An arginine in a loop near the start of the chain marks this site on nicotinamide-nucleotide adenylyltransferase from Sulfurisphaera tokodaii. Close by, a target helix presents a proline and a leucine, followed by several charged side chains. The binder is an 83-residue minibinder. All structures and binding effects described here come from computation rather than measurement.

Target sequence: MRAVFPGRFQPFHLGHLAVIEWLLSKYDELIIVVGSGKDSHTIYNPFTAGERILMIKKGLKEFNVDFTRVIFFPIMDSFTSGLWIRNLELYSPKFDVVVSGNPLVISDAREAGYIVDLPPMFNREMYNATKIRKLMLENNESWSELVPKSVYSFIKEIKGDERLRDIARNDY

Starting binder sequence: MEFTSAKAYYDYIIKFVKKLLEKYKKKVDSGEMSLDDAREEFEDEYMDEVTQFTYVGIDENELLDTMEIARSEIKKLYKKALG

Modelled complex:
Amino acid sequence: MRAVFPGRFQPFHLGHLAVIEWLLSKYDELIIVVGSGKDSHTIYNPFTAGERILMIKKGLKEFNVDFTRVIFFPIMDSFTSGLWIRNLELYSPKFDVVVSGNPLVISDAREAGYIVDLPPMFNREMYNATKIRKLMLENNESWSELVPKSVYSFIKEIKGDERLRDIARNDY
Amino acid sequence: MEFTSAKAYYDYIIKFVKKLLEKYKKKVDSGEMSLDDAREEFEDEYMDEVTQFTYVGIDENELLDTMEIARSEIKKLYKKALG
Repeated sequence: MRAVFPGRFQPFHLGHLAVIEWLLSKYDELIIVVGSGKDSHTIYNPFTAGERILMIKKGLKEFNVDFTRVIFFPIMDSFTSGLWIRNLELYSPKFDVVVSGNPLVISDAREAGYIVDLPPMFNREMYNATKIRKLMLENNESWSELVPKSVYSFIKEIKGDERLRDIARNDY
Repeated sequence: MEFTSAKAYYDYIIKFVKKLLEKYKKKVDSGEMSLDDAREEFEDEYMDEVTQFTYVGIDENELLDTMEIARSEIKKLYKKALG
């Protein structure tokens, strides 16, 4: 069975990693769908789709996840559009299940006739991308504890936390 | 935000979306913001809000059904305000 795991991954974090490990214990293959793929360099979406895919790959490599079981698929649509799942169907391999805790994703997937599987909430208050972006804006390095070490290193290499702070000052 | 009933989720998200749409529609009507910018910012703010939700002690089928009903109503509200 093949499952779809949609998200923005802005950025990829340890909560996402925990869900992916759980999914690979349950499903044969994953399609990791990166939504809002055309959006980058904004307050809500600071990283490009390619940068987000690299973060996920680096984190999965760090934790020895078998890449032959994972497909990365960026989509241009926002998950708010209502069009994202039909556009995914046009280009993705066939999939059986949509896995998400996001009510917009859940409702659109059910409306399209897919089975939805709810992932465990791995410390949701600690691990969420909105909190991580807020810490980056505050120049508070404690966000380093919320992402894989390889993802932290990558974000520092591209100066991604500085990018977000520059955007907030309207310098970008 | 933690929800302990499907009704609490529904009431919250509808109220939140109505307030958010009113905010951006006023900015469009006044000329402060373009329609396209208002759509993008509404969608970003809405997405950020819903990804912070947790659900405790709610029947799964009831929650999922309620999410579908809320989503359908929100699509109608969006179309009227910013569509």

The binder's second helix initially faces the target's Arg8, Tyr44 and Thr80, while its third helix runs along the target from Pro103 to Glu111. Edits always refer to binder residues. Each variant is compared with the parent sequence, meaning the best design up to that point.

The edit p.Phe53Leu is predicted to diminish binding. Phe53, in the binder's second strand, only grazes target Arg124, and leucine makes an equally faint contact with target Met121. The binder shifts, gaining a salt bridge from its Asp44 to target Arg8 but losing the hydrogen bond from its Glu43 to target Thr80. The ring may help position the binder more than it grips the target. Phe53 stays.

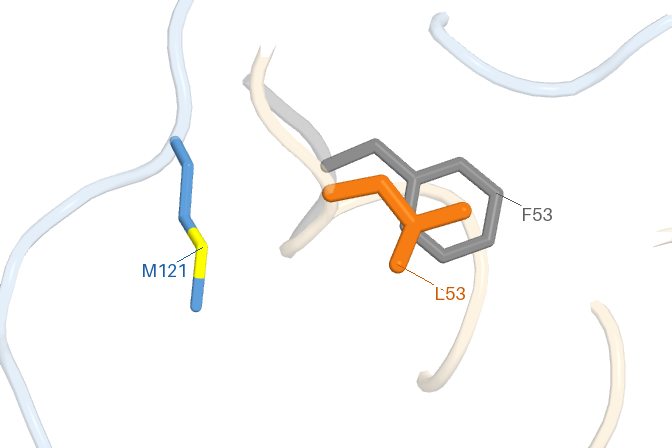
The p.Phe53Leu site beside target Met121, with the old binder laid onto the new pose; close-ups show the old side chain in gray, the new one in orange and target residues in blue. In every panel, a dashed line is a polar contact in that particular model; the description keeps to bonds found in a majority of the models.

For p.Lys75Phe, the predicted effect is strongly negative. Lys75, in the third helix, forms a salt bridge with target Glu111, whereas the phenylalanine variant cannot be placed reliably on the target. An uncharged ring is probably a poor match for this acidic patch, and the edit is dropped.

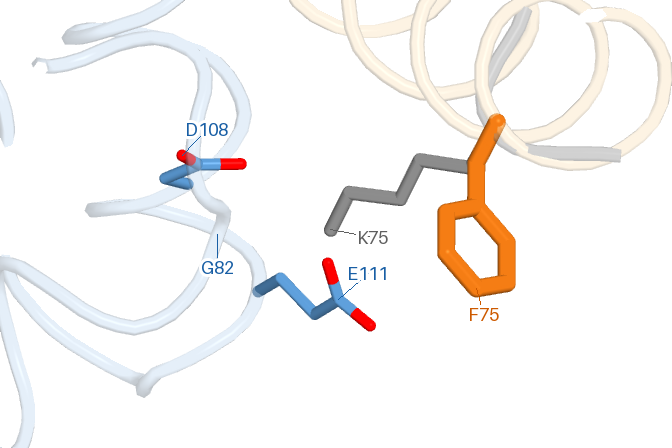
The p.Lys75Phe variant laid onto the parent's pose, with target Gly82, Asp108 and Glu111.

With p.Asp44Glu, the predicted effect is negative. The binder's Asp44, in the second helix, rests against target Tyr44 and hydrogen-bonds to target Asn45, despite the like charge of target Asp39 nearby. Glutamate reaches target Arg8 for a salt bridge, but gives up the Asn45 bond and remains near Asp39. The shorter side chain seems to fit this polar spot better, and it is retained.

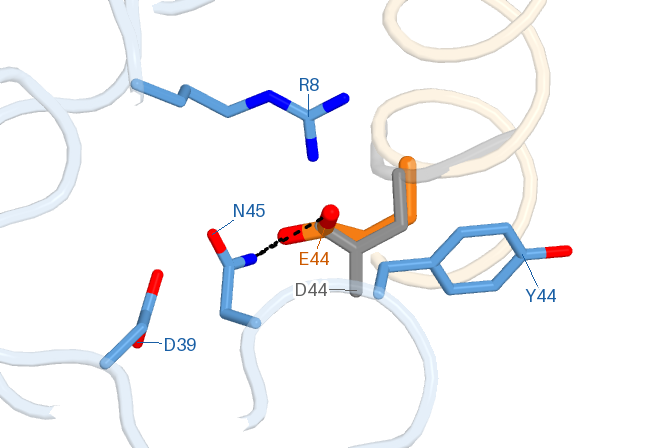
The p.Asp44Glu site among target Arg8, Asp39, Tyr44 and Asn45.

Introducing p.Glu68Phe is predicted to diminish binding sharply. From the third helix, Glu68 lies against target Ser107 and Arg110 and pairs with the arginine's charge. No trustworthy complex emerges with phenylalanine, plausibly because a bulky ring replaces that charge partner. The parent sequence is unchanged.

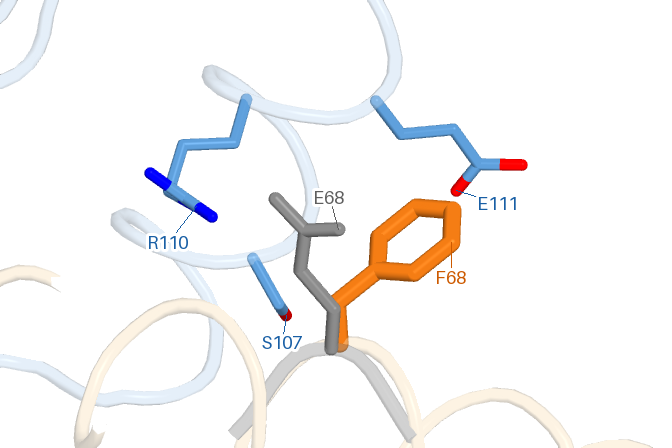
The p.Glu68Phe variant laid onto the parent's pose, with target Ser107, Arg110 and Glu111.

The edit p.Met67Ile is predicted to boost binding. Both side chains reach from the third helix to the target's hydrophobic Pro103 and Ile106. The differences lie elsewhere: binder Met47 now meets target Leu104, binder Phe53 meets target Pro103, and binder Tyr55 hydrogen-bonds to the backbone of target Gly101. The close approach of binder Asp44 to target Asp39 also disappears. Isoleucine is branched and less flexible than methionine, which may seat the surrounding surface more snugly. This variant becomes the parent sequence.

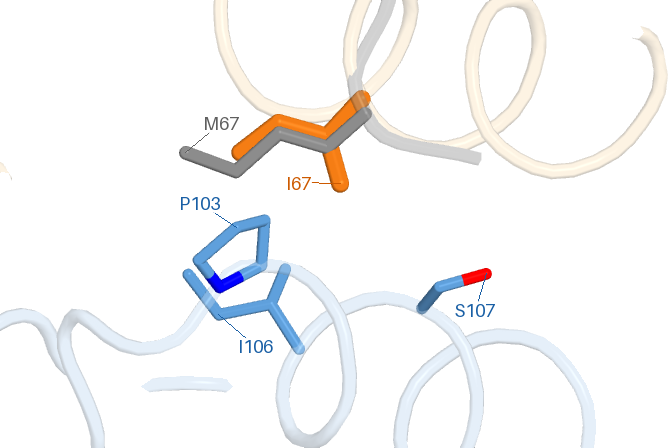
The p.Met67Ile site with target Pro103, Ile106 and Ser107.

For p.Glu45Gln, the predicted effect is neutral. Glu45, in the second helix, hardly reaches target Tyr44, while glutamine lies against it and forms a hydrogen bond. The added contact brings no clear benefit, perhaps because water can satisfy these polar groups equally well. Glu45 is kept.

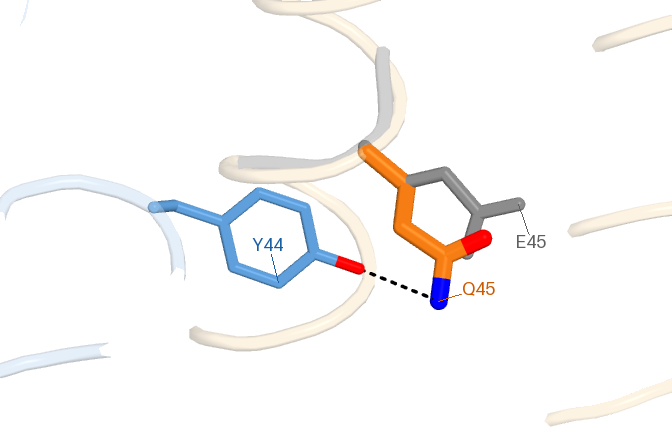
The p.Glu45Gln site next to target Tyr44.

Together, p.Glu43Ala and p.Val50Ile are predicted to diminish binding greatly. In the parent's second helix, Glu43 touches and hydrogen-bonds to target Thr80, and Val50 sits against target Pro103 and Leu104. The variant has no dependable placement. Removing the polar contact or crowding the hydrophobic one could each be responsible, and neither edit is carried forward.

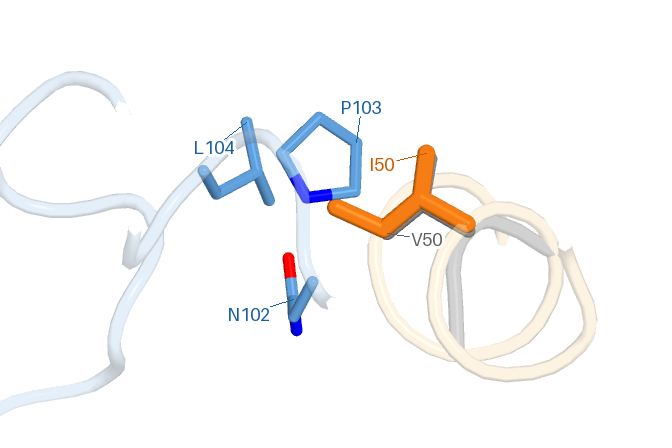
The p.Val50Ile site, with the variant laid onto the parent's pose beside target Asn102, Pro103 and Leu104.

The predicted effect of p.Tyr9Glu is severely negative. Tyr9 extends from the first helix to target Pro103, and with glutamate the binder's position becomes uncertain. Aromatic rings sit well against proline, whereas a carboxylate is costly to bury there. The tyrosine may also support the binder's own fold, and it stays.

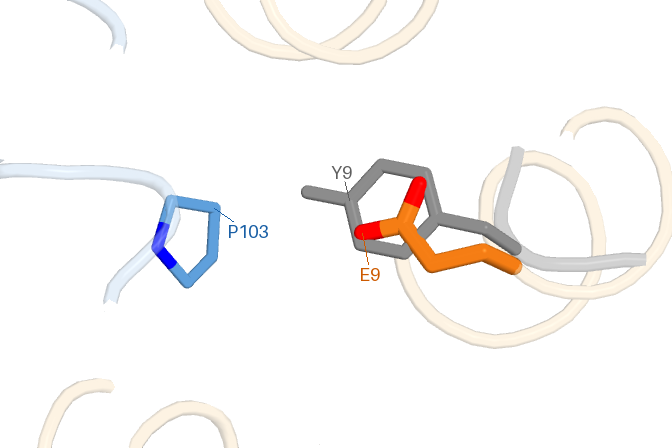
The p.Tyr9Glu variant laid onto the parent's pose, with target Pro103.

The edit p.Asp44Leu is predicted to diminish binding. Leucine keeps the aspartate's contact with target Tyr44, and binder Asp48 gains one with target Thr130, so the contacts do not explain the decline. Since glutamate also fares worse here, a short polar side chain may suit the position better than a larger one, charged or not. Asp44 remains.

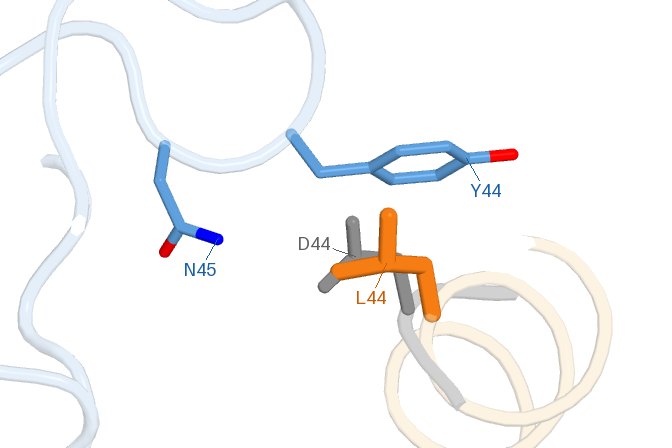
The p.Asp44Leu site with target Tyr44 and Asn45.

With p.Thr51Glu, the predicted effect is positive. Thr51, in the second helix, only brushes target Arg8, Asn102 and Arg124. The longer, negatively charged glutamate forms a salt bridge with Arg8, which binder Asp48 also engages. This pairing probably outweighs two losses elsewhere: the contact of binder Gln52 with target Thr130 and the salt bridge from binder Lys75 to target Glu111. Glu51 joins Ile67 in the parent sequence.

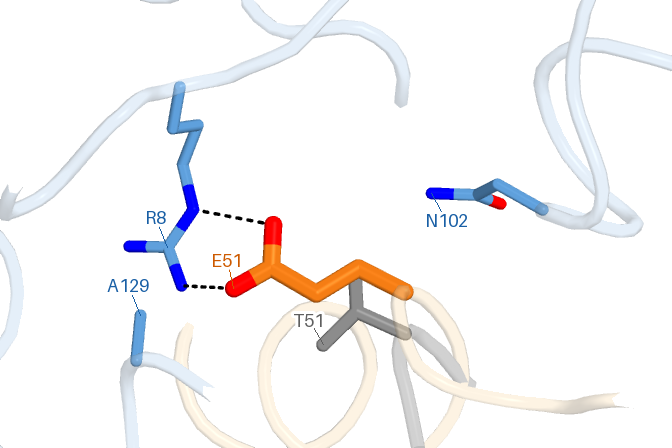
The p.Thr51Glu site with target Arg8, Asn102 and Ala129.

Predicted binding is essentially unchanged by p.Glu2Lys. Glu2, in the first strand, lies near the like charge of target Glu125. Lysine removes that pairing and touches target Met121, while binder Glu51 settles against target Arg8. The original repulsion may be too exposed to water to matter much. The edit is not kept.

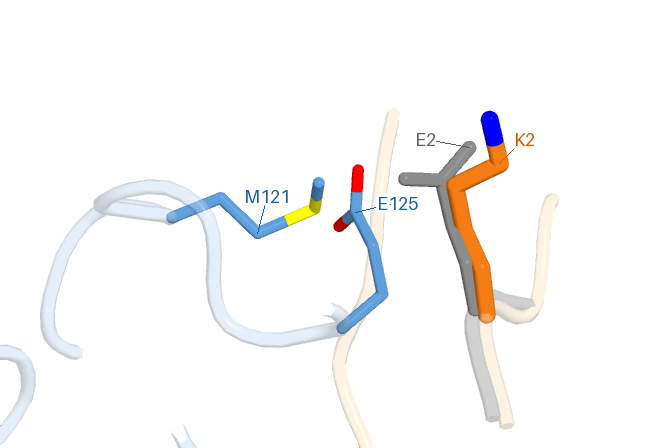
The p.Glu2Lys site with target Met121 and Glu125.

For p.Asp48Tyr combined with p.Tyr55Leu, the predicted effect is strongly negative. Asp48, in the second helix, forms salt bridges with target Arg8 and Arg133 and leans on target Tyr44. Tyr55, in the second strand, touches target Gly101 and hydrogen-bonds to its backbone. The new side chains can supply neither those salt bridges nor that hydrogen bond, and no convincing complex is obtained. Losing the acid between the arginines is a plausible cause, but the edits are not tested separately. Both are discarded.

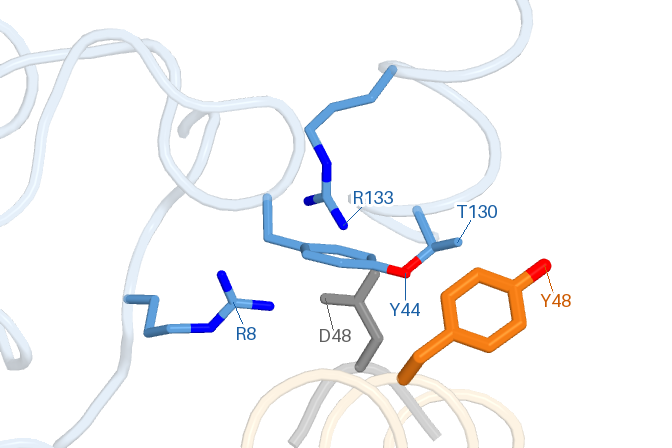
The p.Asp48Tyr site with target Arg8, Tyr44, Thr130 and Arg133.

The pair p.Glu43Arg and p.Val50Tyr is predicted to diminish binding substantially. Arginine still touches target Thr80 but lacks the glutamate's hydrogen bond, and tyrosine meets target Pro103 and Leu104 as valine does. Binder Arg71 gains bonds to target Ser107 and Asp108, while binder Glu68 loses its salt bridge to target Arg110. The larger side chains may displace the third helix from its preferred fit. As with the earlier pair at these positions, the individual effects are unresolved, and the parent sequence stands.

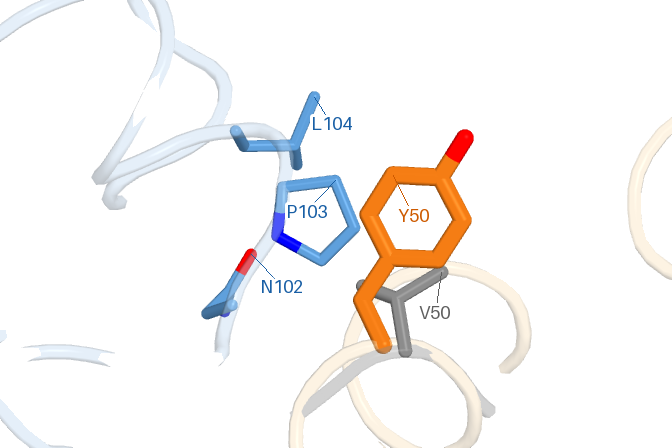
The p.Val50Tyr site with target Asn102, Pro103 and Leu104.

Making p.Met47Leu and p.Arg71Gly together is predicted to boost binding. In the second helix, leucine keeps the methionine's contacts with target Arg8 and Phe79 but lets go of target Leu104. In the third, Arg71 lies across target Leu104 and Ser107, which glycine scarcely reaches. The binder shifts: its Glu43 leaves target Thr80 to contact target Ser78 and hydrogen-bond to the backbone of Phe79. Binder Tyr9 also leaves target Pro103, and binder Glu40 approaches the like charge of target Asp39. Removing bulk may allow a better overall seating, although neither edit can be credited alone. Both enter the parent sequence.

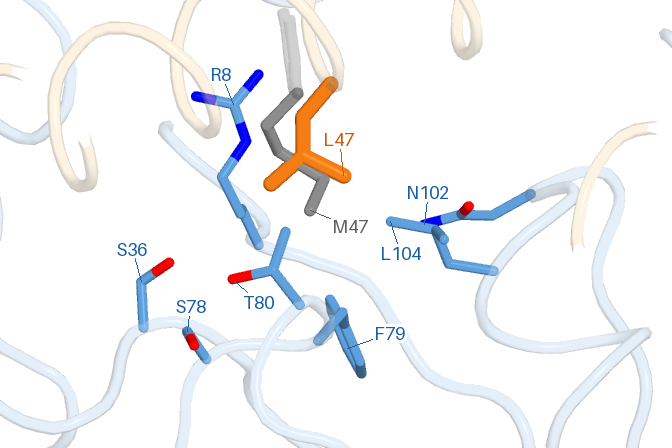
The p.Met47Leu site among target Arg8, Ser78, Phe79, Thr80 and Leu104.

The predicted effect of p.Glu68Asp is negligible. Although shorter, aspartate preserves both the close contact and the salt bridge with target Arg110. Together with the phenylalanine result, this suggests that charge matters more here than exact length. Glu68 stays.

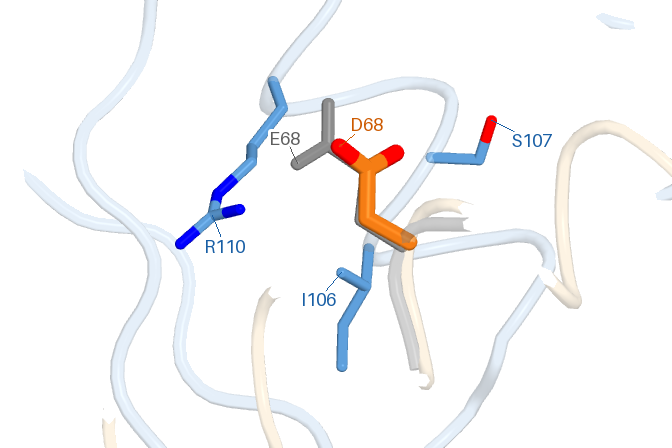
The p.Glu68Asp site with target Ile106, Ser107 and Arg110.

Combining p.Glu60Lys with p.Gly71Arg leaves predicted binding about the same. At position 60 in the third helix, lysine replaces a like-charge encounter with target Asp117 by a hydrogen bond to the backbone of target Val116. The restored Arg71 contacts target Leu104 and Ser107 and forms a salt bridge with Asp108. Binder Tyr9 returns to target Pro103, and binder Glu43 moves from target Ser78 and Phe79 back to Thr80. The edits may offset each other, or both arrangements may serve similarly well. Neither edit is adopted.

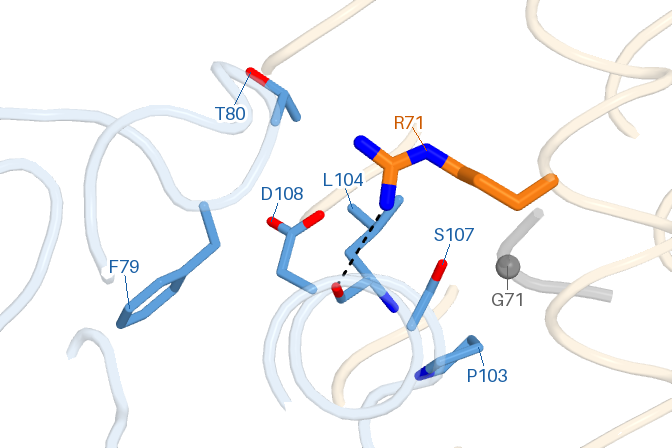
The p.Gly71Arg site with target Pro103, Leu104, Ser107 and Asp108.

For p.Gly71Trp with p.Ile74Leu, the predicted effect is negative. Tryptophan fills the space beside target Leu104 and Ser107 and hydrogen-bonds to target Glu111. Further along the third helix, leucine fails to hold the contacts that Ile74 makes with target Pro103 and Leu104. Binder Glu43 again returns to target Thr80. The lost hydrophobic contact or the bulky ring could account for the decline, and the parent sequence is retained.

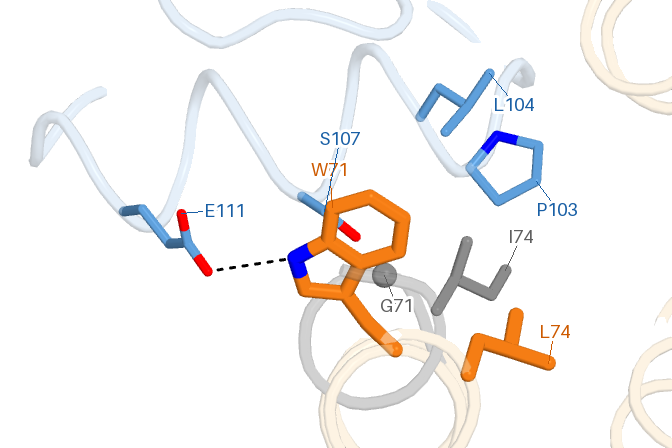
The p.Gly71Trp and p.Ile74Leu sites with target Pro103, Leu104, Ser107 and Glu111.

The best design overall carries p.Met47Leu, p.Thr51Glu, p.Met67Ile and p.Arg71Gly. It is predicted to bind far better than the starting design, and its interface is modelled with confidence.

Final binder sequence: MEFTSAKAYYDYIIKFVKKLLEKYKKKVDSGEMSLDDAREEFEDEYLDEVEQFTYVGIDENELLDTIEIAGSEIKKLYKKALG

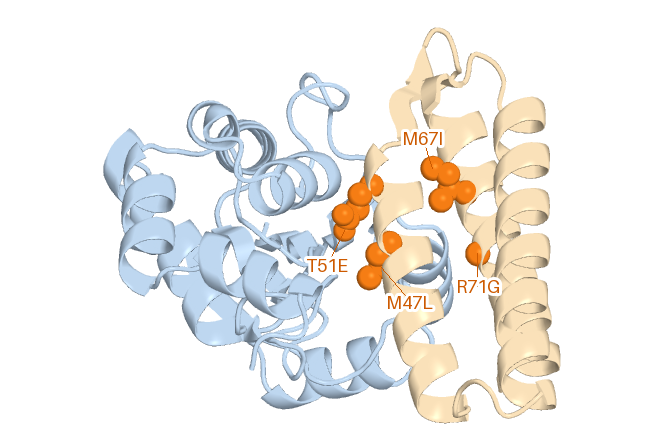
The whole final complex, with the target in pale blue, the binder in pale orange and the side chains that differ from the start as orange spheres.

Against this target, the predictions favor a compact hydrophobic center flanked by matched charges. Binder Val50, Ile67 and Ile74 cover target Pro103, with Ile67 also reaching target Ile106 and Leu118, and binder Tyr46 and Ile74 lying against target Leu104. Binder Leu47 rests on target Arg8 and Phe79. On one flank, the favored designs have acids at binder positions 48 and 51 to meet target Arg8, with Asp48 also engaging Arg133, and a short aspartate at 44 beside target Tyr44 and Asn45. On the other, either acid at binder position 68 serves target Arg110, with help from binder Asp65, and binder Lys75 pairs with target Asp108 and Glu111.

The predictions argue against phenylalanine at binder positions 68 and 75, an acid in place of Tyr9, leucine in place of Phe53, and the larger side chains tried at 44. Paired edits suggest, less certainly, keeping binder Glu43, Asp48, Val50, Tyr55 and Ile74, and show that position 71 can do without a side chain alongside Leu47. An extra hydrogen bond or a relieved repulsion at the rim, as at binder positions 45 and 2, offers little predicted gain on its own.